Point Mutations in a Small Helical Protein Aimed at a RapZ C-Terminal Domain

The target is a RapZ C-terminal domain-containing protein from Planctomycetota, and the chain shown may be one domain of it.

Target sequence: MDRPRRLTLMTFGFKYGSPNTNYYFDVSFLKNPAREAQWGLFASPDETMREWVLSQPLCQSFLDTAVPLIRLLLEADDDVRIGLGCNSGRHRSVIVANELARRLKDDNVCVRIVNREEVVQ

The binder is a minibinder of 76 residues.

Starting sequence of the binder: MSKELKSASLKFKITSKNDPEKSFLAAQFAAFQLNILKKKSDKEIIKKIKSFAKELAKIFPDNKEGQKVFKEIKKL

This is the structural model for those sequences.
């Protein structure tokens, strides 16, 4: 790639409607951490939850396949918007989006995450 | 084929035989690739996506919906 590329990863919850993006992945195939009892028992559920989601074998397989595919798309388009959805759009999609961004950013790719279901006060 | 995709192919084959979640994921990657091909006409991108599609078809031999999309990709 000889020009800067912009990648926007938009997280969303399917129960709140589809994203307005040309591409998306549904990551609801990942086990839902919100249904696990362990998150009411530990001091740092965000870090523990992230490790639990990312450690799922299908999560790693998704990431390993999606990264090179998204890089190919960025070769063909300098402004790409991809949705990442799960049911609520608060945990699985956010965790996966952050890891995708970490793997995809480089000197020629600016990665931005937009978390649609998150409200910042 | 990139080393990254070959590694992902081996992981899918090892971890999820006849797994409905793996089948769902296969269909998503196939549809994503087809969507790229509908929007792009660059010969080098098409060639690379077809190579990806061939390797992904090996990962998901029993997924009928994914195999339908992979057959469409092969025609392009």
């Amino acid at each position: 790639m000889d020009r800067p590329r912009r990648l926007t990863l938009m997280t969303f919850g399917f129960k709140y409607g589809s994203p307005n993006t040309n591409y998306y992945f549904d990551v609801s195939f990942l086990k839902n951490p919100a249904r696990e009892a362990q998150w009411g028992l530990f001091a740092s559920p965000d870090e523990t939850m992230r490790e639990w989601v990312l450690s799922q074998p299908l999560c790693q397989s998704f990431l390993d396949t999606a990264v090179p595919l998204i890089r190919l798309l960025l070769e063909a388009d300098d402004d790409v918007r991809i949705g990442l959805g799960c049911n609520s759009g608060r945990h699985r999609s956010v965790i996966v989006a952050n890891e995708l961004a970490r793997r995809l950013k480089d000197d020629n790719v600016c990665v931005r995450i937009v978390n649609r279901e998150e409200v910042v006060q | 084929m990139s080393k990254e995709l070959k590694s992902a192919s081996l992981k899918f084959k090892i971890t999820s035989k006849n797994d409905p979640e793996k089948s769902f994921l296969a269909a998503q990657f196939a549809a994503f690739q087809l969507n790229i091909l509908k929007k792009k006409s660059d010969k080098e991108i098409i060639k690379k996506i077809k190579s990806f599609a061939k390797e992904l078809a090996k990962i998901f031999p029993d997924n009928k919906e994914g195999q339908k999309v992979f057959k469409e990709i092969k025609k392009l």

Structures and binding outcomes alike were computed here, and none of them was measured.

The first mutant carried N35D and I49L. N35 sits in helix 2 of the binder, where its side chain hydrogen-bonded to the backbone of target N22 and lay against target Y23. I49, in helix 3, made only slight contact with target L69 and L72. It was through N35D/I49L that the binder was modified, and its affinity for the target was predicted to fall sharply. The model gave no reliable placement for the mutant, so its new contacts cannot be read. Aspartate is close to asparagine in size but brings a negative charge, which may have suited this spot poorly. The share of I49L is unknown, and the starting design remained the working design.

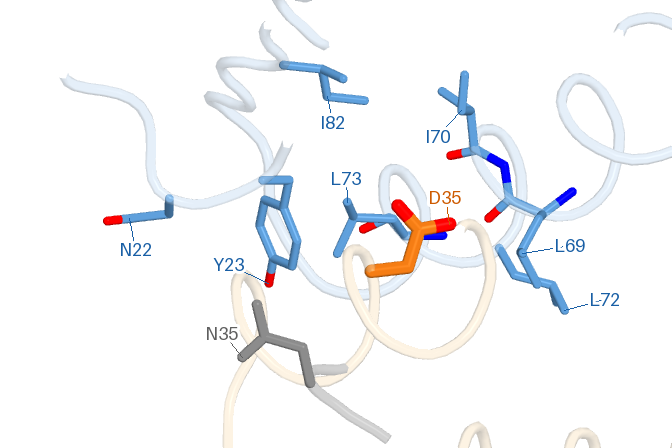
Close-up of N35D laid onto the earlier design's pose, with the old side chain gray, the new one orange and target residues N22, Y23, L69, I70, L72, L73 and I82 blue. These views use one predicted model apiece and draw its polar contacts as dashes; the text follows the consensus of the predictions, so the two can differ.

The next mutant paired F24W with N35T, both in helix 2. F24 lay against target D26 and F29, while N35 held the contacts with N22 and Y23 already described. Note on F24W/N35T: binding was predicted to go down, and by a large margin. Again no dependable pose emerged. Tryptophan is bulkier than phenylalanine, and threonine lacks the amide of asparagine; either change could have done the harm, and the pair does not say which. The working design was unchanged.

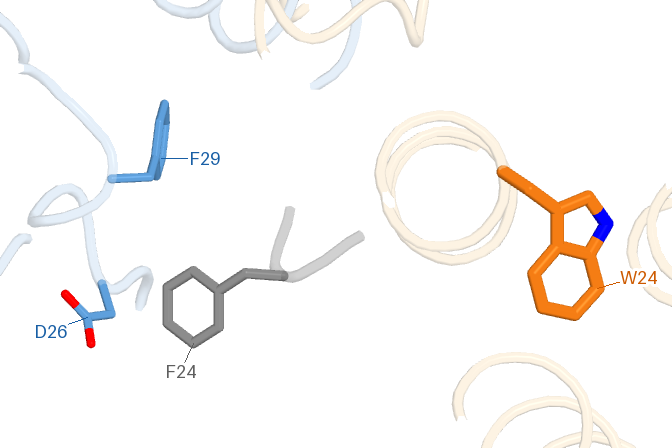
Close-up of F24W laid onto the earlier design's pose, with target residues D26 and F29.

L25T and K48H were then made together. L25, in helix 2, rested against target F29 and F62. K48, in helix 3, touched target L72 and formed a salt bridge with target E75. Following L25T/K48H, predicted binding to the target was greatly reduced. The mutant's position on the target could not be settled. Threonine is smaller and more polar than leucine, and histidine carries a positive charge less reliably than lysine, so both contacts were probably weakened, though the two effects cannot be separated. Neither mutation was kept.

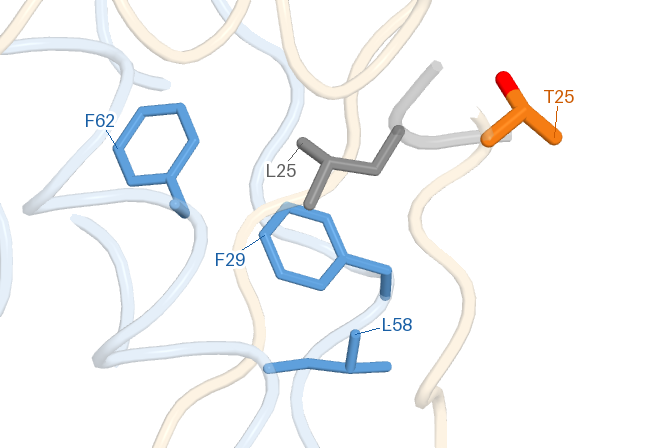
Close-up of L25T laid onto the earlier design's pose, with target residues F29, L58 and F62.

K40F was a single mutation in the loop between helices 2 and 3 of the binder. K40 lay against target A76 and made no salt bridge. The K40F mutant was thought, on the computed ranking, to be better able to bind the target. F40 kept A76 and added contacts with target L73 and D77, and the binder's own F29 now also reached target L69. The likely reason is that a large aromatic side chain covers the greasy surface of L73 and A76 better than a charged lysine. K40F was carried forward into the working design.

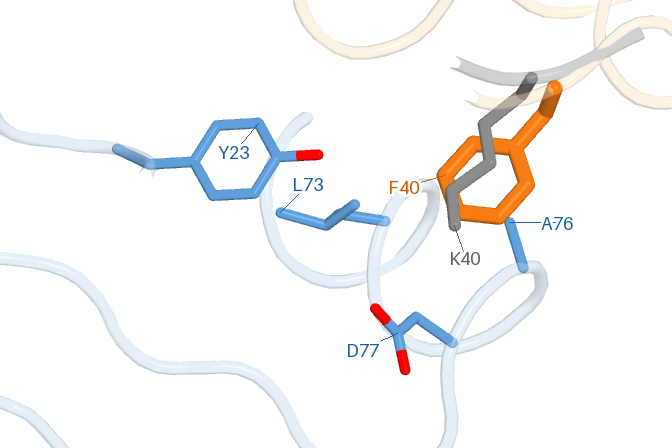
Close-up of K40F, with target residues Y23, L73, A76 and D77.

On that background came F12L and I59K. F12, in the loop after helix 1, lay against target L58 and S61. I59, near the end of helix 3, had only a marginal contact with target T65. Note re F12L/I59K: the pair was predicted to improve affinity for the target. L12 lost its steady contact altogether, while K59 formed a hydrogen bond to T65, something isoleucine's hydrocarbon side chain cannot do. That bond may have helped, but the two mutations were not tried apart, so the gain belongs to the pair. Both were carried forward.

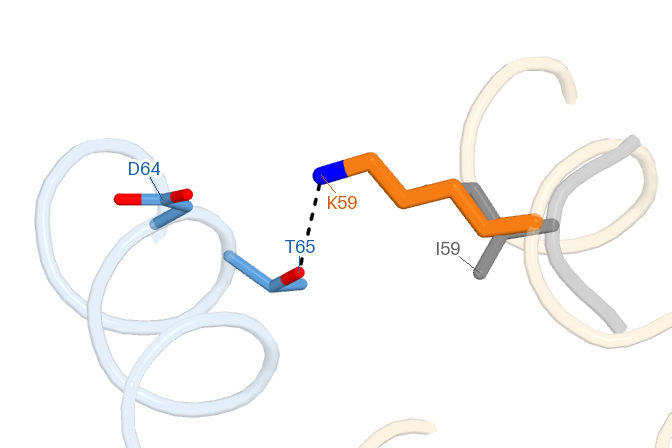
Close-up of I59K, with target residues D64 and T65.

N35K changed position 35 by itself. In the working design N35 still lay against target Y23, although its earlier hydrogen bond to N22 was no longer seen. What N35K did to modelled binding was weaken it, and heavily. No trustworthy pose was found. Lysine is longer than asparagine and positively charged, and it probably could not take the same place beside Y23. With no second mutation present, the predicted loss can be put down to this one. N35 stayed.

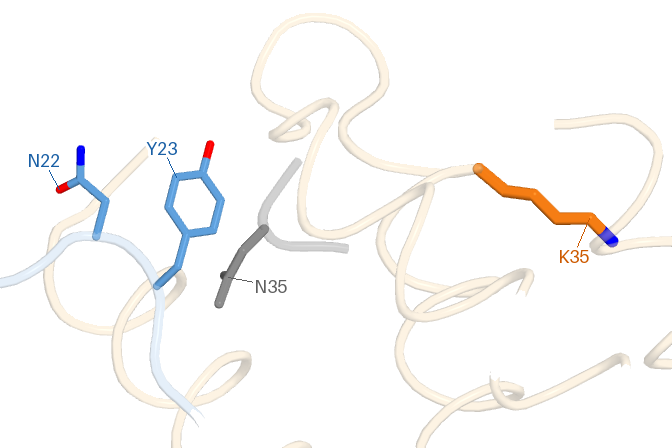
Close-up of N35K laid onto the earlier design's pose, with target residues N22 and Y23.

E21K reversed a charge at the start of helix 2, where E21 lay against target F29 and L58. It was through E21K that the binder was modified, and its predicted affinity for the target held steady. K21 kept both neighbours and added a side-chain hydrogen bond to the backbone of F29, while the binder's K48 gained contact with target E75. These additions brought no predicted benefit. E21 had made no salt bridge, which may be why its charge could be reversed without cost. The working design kept E21.

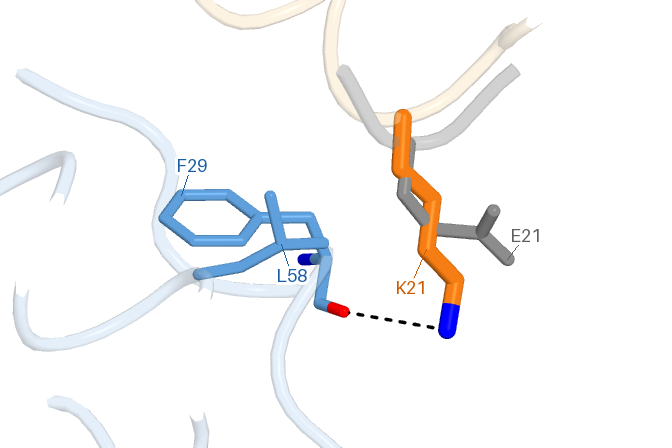
Close-up of E21K, with target residues F29 and L58.

I36P fell within helix 2, where I36 lay against target L73. Note on I36P: binding was predicted to go down, again by a large margin. The computed complex had no dependable arrangement. Proline disrupts helices, so the damage probably reached beyond the one lost side chain and disturbed the helix that carries much of the binder's contact surface. I36 was retained.

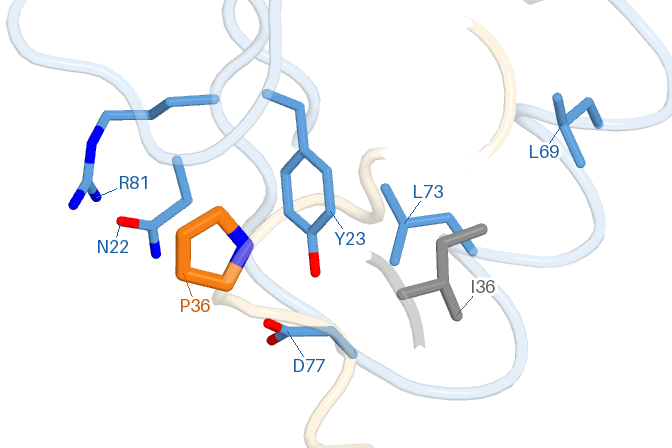
Close-up of I36P laid onto the earlier design's pose, with target residues N22, Y23, L69, L73, D77 and R81.

I36L was a milder mutation at the same position, exchanging one hydrophobic side chain for another of equal size but different branching. I36 still rested on target L73. Following I36L, predicted binding to the target was reduced, though the fall was not a drastic one. L36 touched both Y23 and L73, and the binder's F40 gained L73 but lost D77. On balance these contacts do not account for the result. The different shape of leucine may have fitted less well, but that is only a guess. The mutation was not kept.

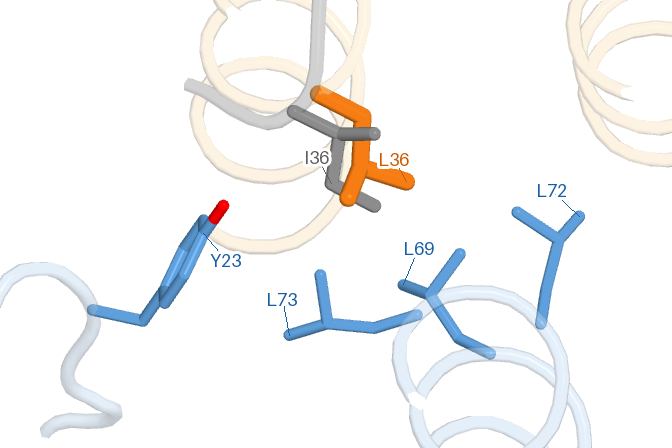
Close-up of I36L, with target residues Y23, L69, L72 and L73.

F24H and F32L altered two aromatic residues of helix 2 together. F24 lay against target D26 and F29; F32 reached target Y23, F25, L69, L73 and I82. The F24H/F32L mutant was thought, by the model, to be far less able to bind the target. H24 kept only a faint contact with D26, and L32 held Y23, F25 and L69 but lost L73 and I82. Both replacements are smaller than phenylalanine, and histidine is more polar as well, so hydrophobic contact was probably lost at each site. The working design kept both phenylalanines.

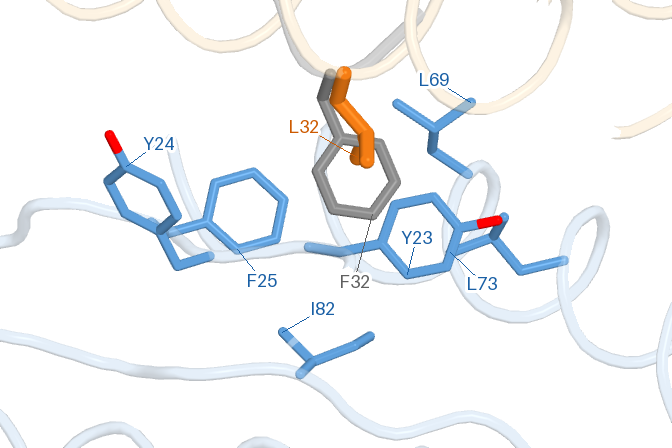
Close-up of F32L, with target residues Y23, Y24, F25, L69, L73 and I82.

K48Y and F52M were two mutations in helix 3. K48 touched target L72 and held its salt bridge with target E75, while F52 lay against target T65, P68 and L69. Note re K48Y/F52M: the pair was predicted to weaken affinity for the target severely. No reliable pose was available for comparison. Tyrosine lacks the positive charge that paired with E75, and methionine lacks the aromatic ring of F52. Either loss might explain the fall, and the pair leaves the question open. Neither mutation was adopted.

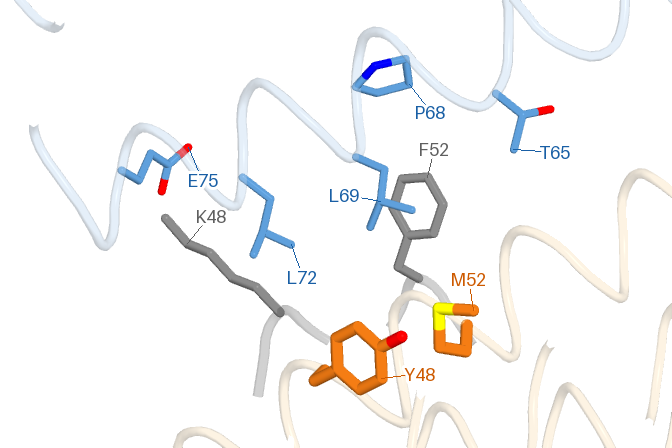
Close-up of K48Y and F52M laid onto the earlier design's pose, with target residues T65, P68, L69, L72 and E75.

A57K placed a long, charged side chain in helix 3 at a position where A57 had no steady contact with the target. What A57K did to modelled binding was leave it as it was. K57 made no steady contact either, which fits a position lying outside the interface. The working design kept A57.

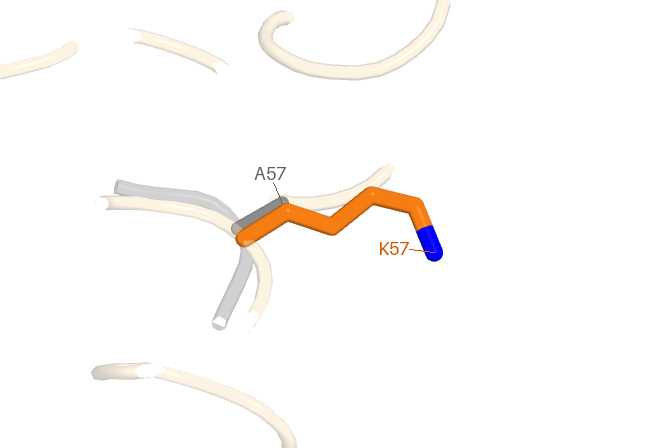
Close-up of A57K, where no target residue is close enough to be drawn.

K22R and K59R each replaced a lysine with arginine, keeping the positive charge. K22, in helix 2, only grazed target L58; K59, in helix 3, hydrogen-bonded to target T65. It was through K22R/K59R that the binder was modified, and its affinity for the target was predicted to fall sharply. The mutant had no settled pose, and the earlier contacts do not explain so large a drop. Arginine is bulkier than lysine, which may have mattered at either site. Both lysines stayed.

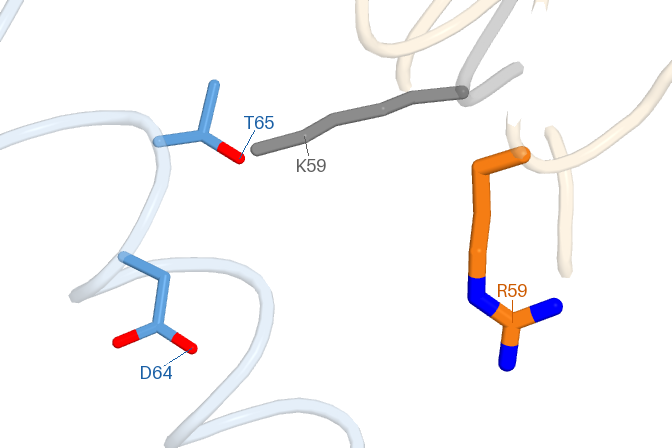
Close-up of K59R laid onto the earlier design's pose, with target residues D64 and T65.

F60Y added a hydroxyl group to an aromatic residue in the loop after helix 3. F60 had been close to target S61 and T65 without firm contact. Note on F60Y: binding was predicted to stay put. Y60 hydrogen-bonded to the side chains of S61 and T65 and to the backbone of S61, and it also lay against T65. The new contacts brought no predicted gain, perhaps because polar groups must give up water to make them. The working design kept F60.

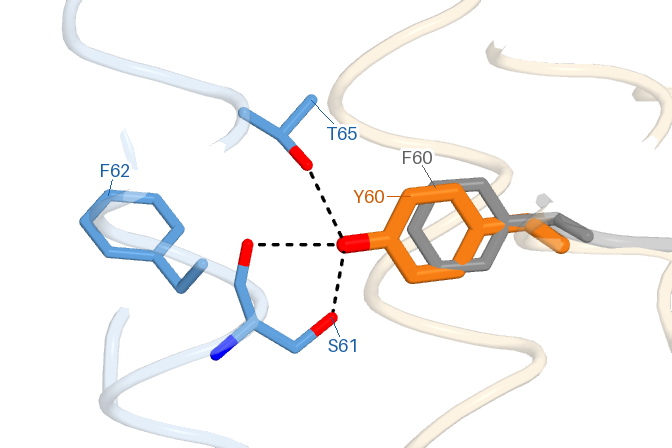
Close-up of F60Y, with target residues S61, F62 and T65.

K39D and I46V were combined next. K39, near the end of helix 2, formed a salt bridge with target D77. I46, in helix 3, had no steady contact with the target. Following K39D/I46V, predicted binding to the target was enhanced. The salt bridge was gone, but D39 hydrogen-bonded to target Y23, and so did the backbone of N35. F40 now touched L73, and I45 touched E75. V46 remained without steady contact. The added contacts may have outweighed the lost charge pair, though the two mutations were never separated. Both were carried forward.

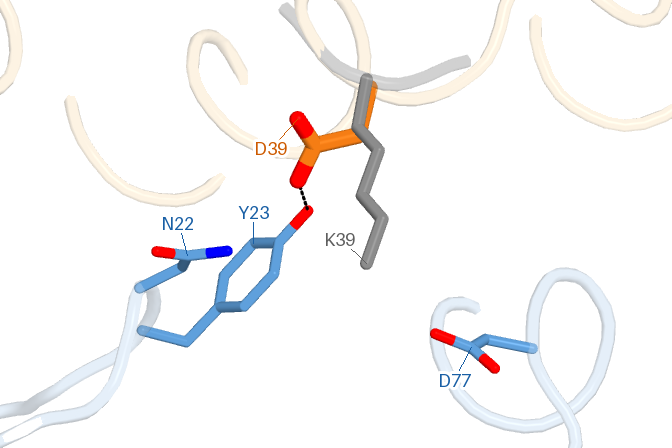
Close-up of K39D, with target residues N22, Y23 and D77.

I36M and K48R were tested on this updated design. I36 now lay against target Y23, L69 and L73, and K48 touched target L72 and E75 while keeping its salt bridge with E75. The I36M/K48R mutant was thought, by the same computation, to be far less able to bind the target. No pose could be relied on. Methionine is more flexible than isoleucine, and arginine is bulkier than lysine though equally charged; either may have upset a close fit. Neither was kept.

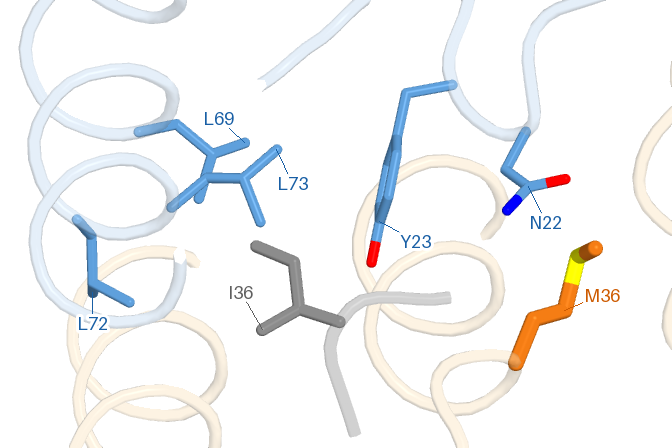
Close-up of I36M laid onto the earlier design's pose, with target residues N22, Y23, L69, L72 and L73.

The best design was therefore the one carrying F12L, K39D, K40F, I46V and I59K, and it was predicted to bind far better than the starting design.

Final sequence of the binder: MSKELKSASLKLKITSKNDPEKSFLAAQFAAFQLNILKDFSDKEIVKKIKSFAKELAKKFPDNKEGQKVFKEIKKL

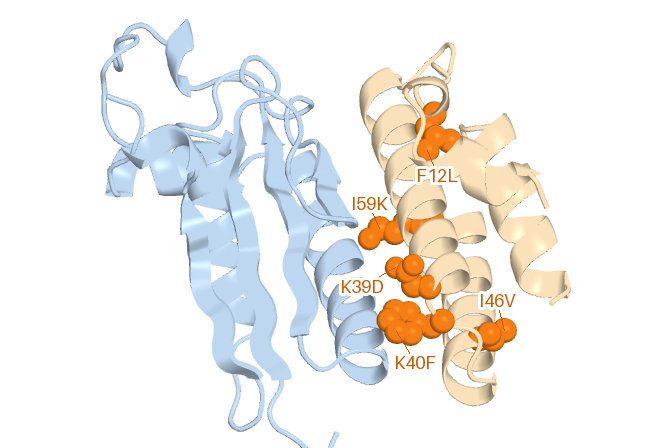
The whole final complex, with the target pale blue, the binder pale orange and the side chains that differ from the start shown as orange spheres.

What the predictions favor for this target is a binder that meets it mainly through two helices. Helix 2 supplies a hydrophobic face: F24, L25, F29, F32 and I36 lie against a target surface that includes Y23, F25, F29, F62, L69 and L73. Large hydrophobic side chains suit it, but shape seems to matter too. At position 36, leucine alone was predicted to be worse and proline far worse, and methionine failed in company with K48R. Replacements at F24, L25 and F32 also fared badly, though always in pairs. N35, beside Y23, is best left as asparagine: lysine alone was heavily penalized, and aspartate and threonine failed in pairs.

Helix 3 calls for a lysine at position 48 to face E75, and an aromatic residue at 52 to cover T65, P68 and L69. Histidine, tyrosine and arginine at 48 all came with large predicted losses, but never alone. In the loop between these helices, a phenylalanine at 40 is the clearest gain, since it was made by itself. Lysine at 59 and aspartate at 39 belong to favorable pairs, so their separate worth is unproven. Positions 21, 57 and 60 tolerated the single changes tried.

The changes to avoid are proline within helix 2, smaller or more polar residues on its hydrophobic face, and loss of the positive charge opposite E75. Extra hydrogen bonds at the rim, as with E21K and F60Y, should not be counted on to improve predicted binding.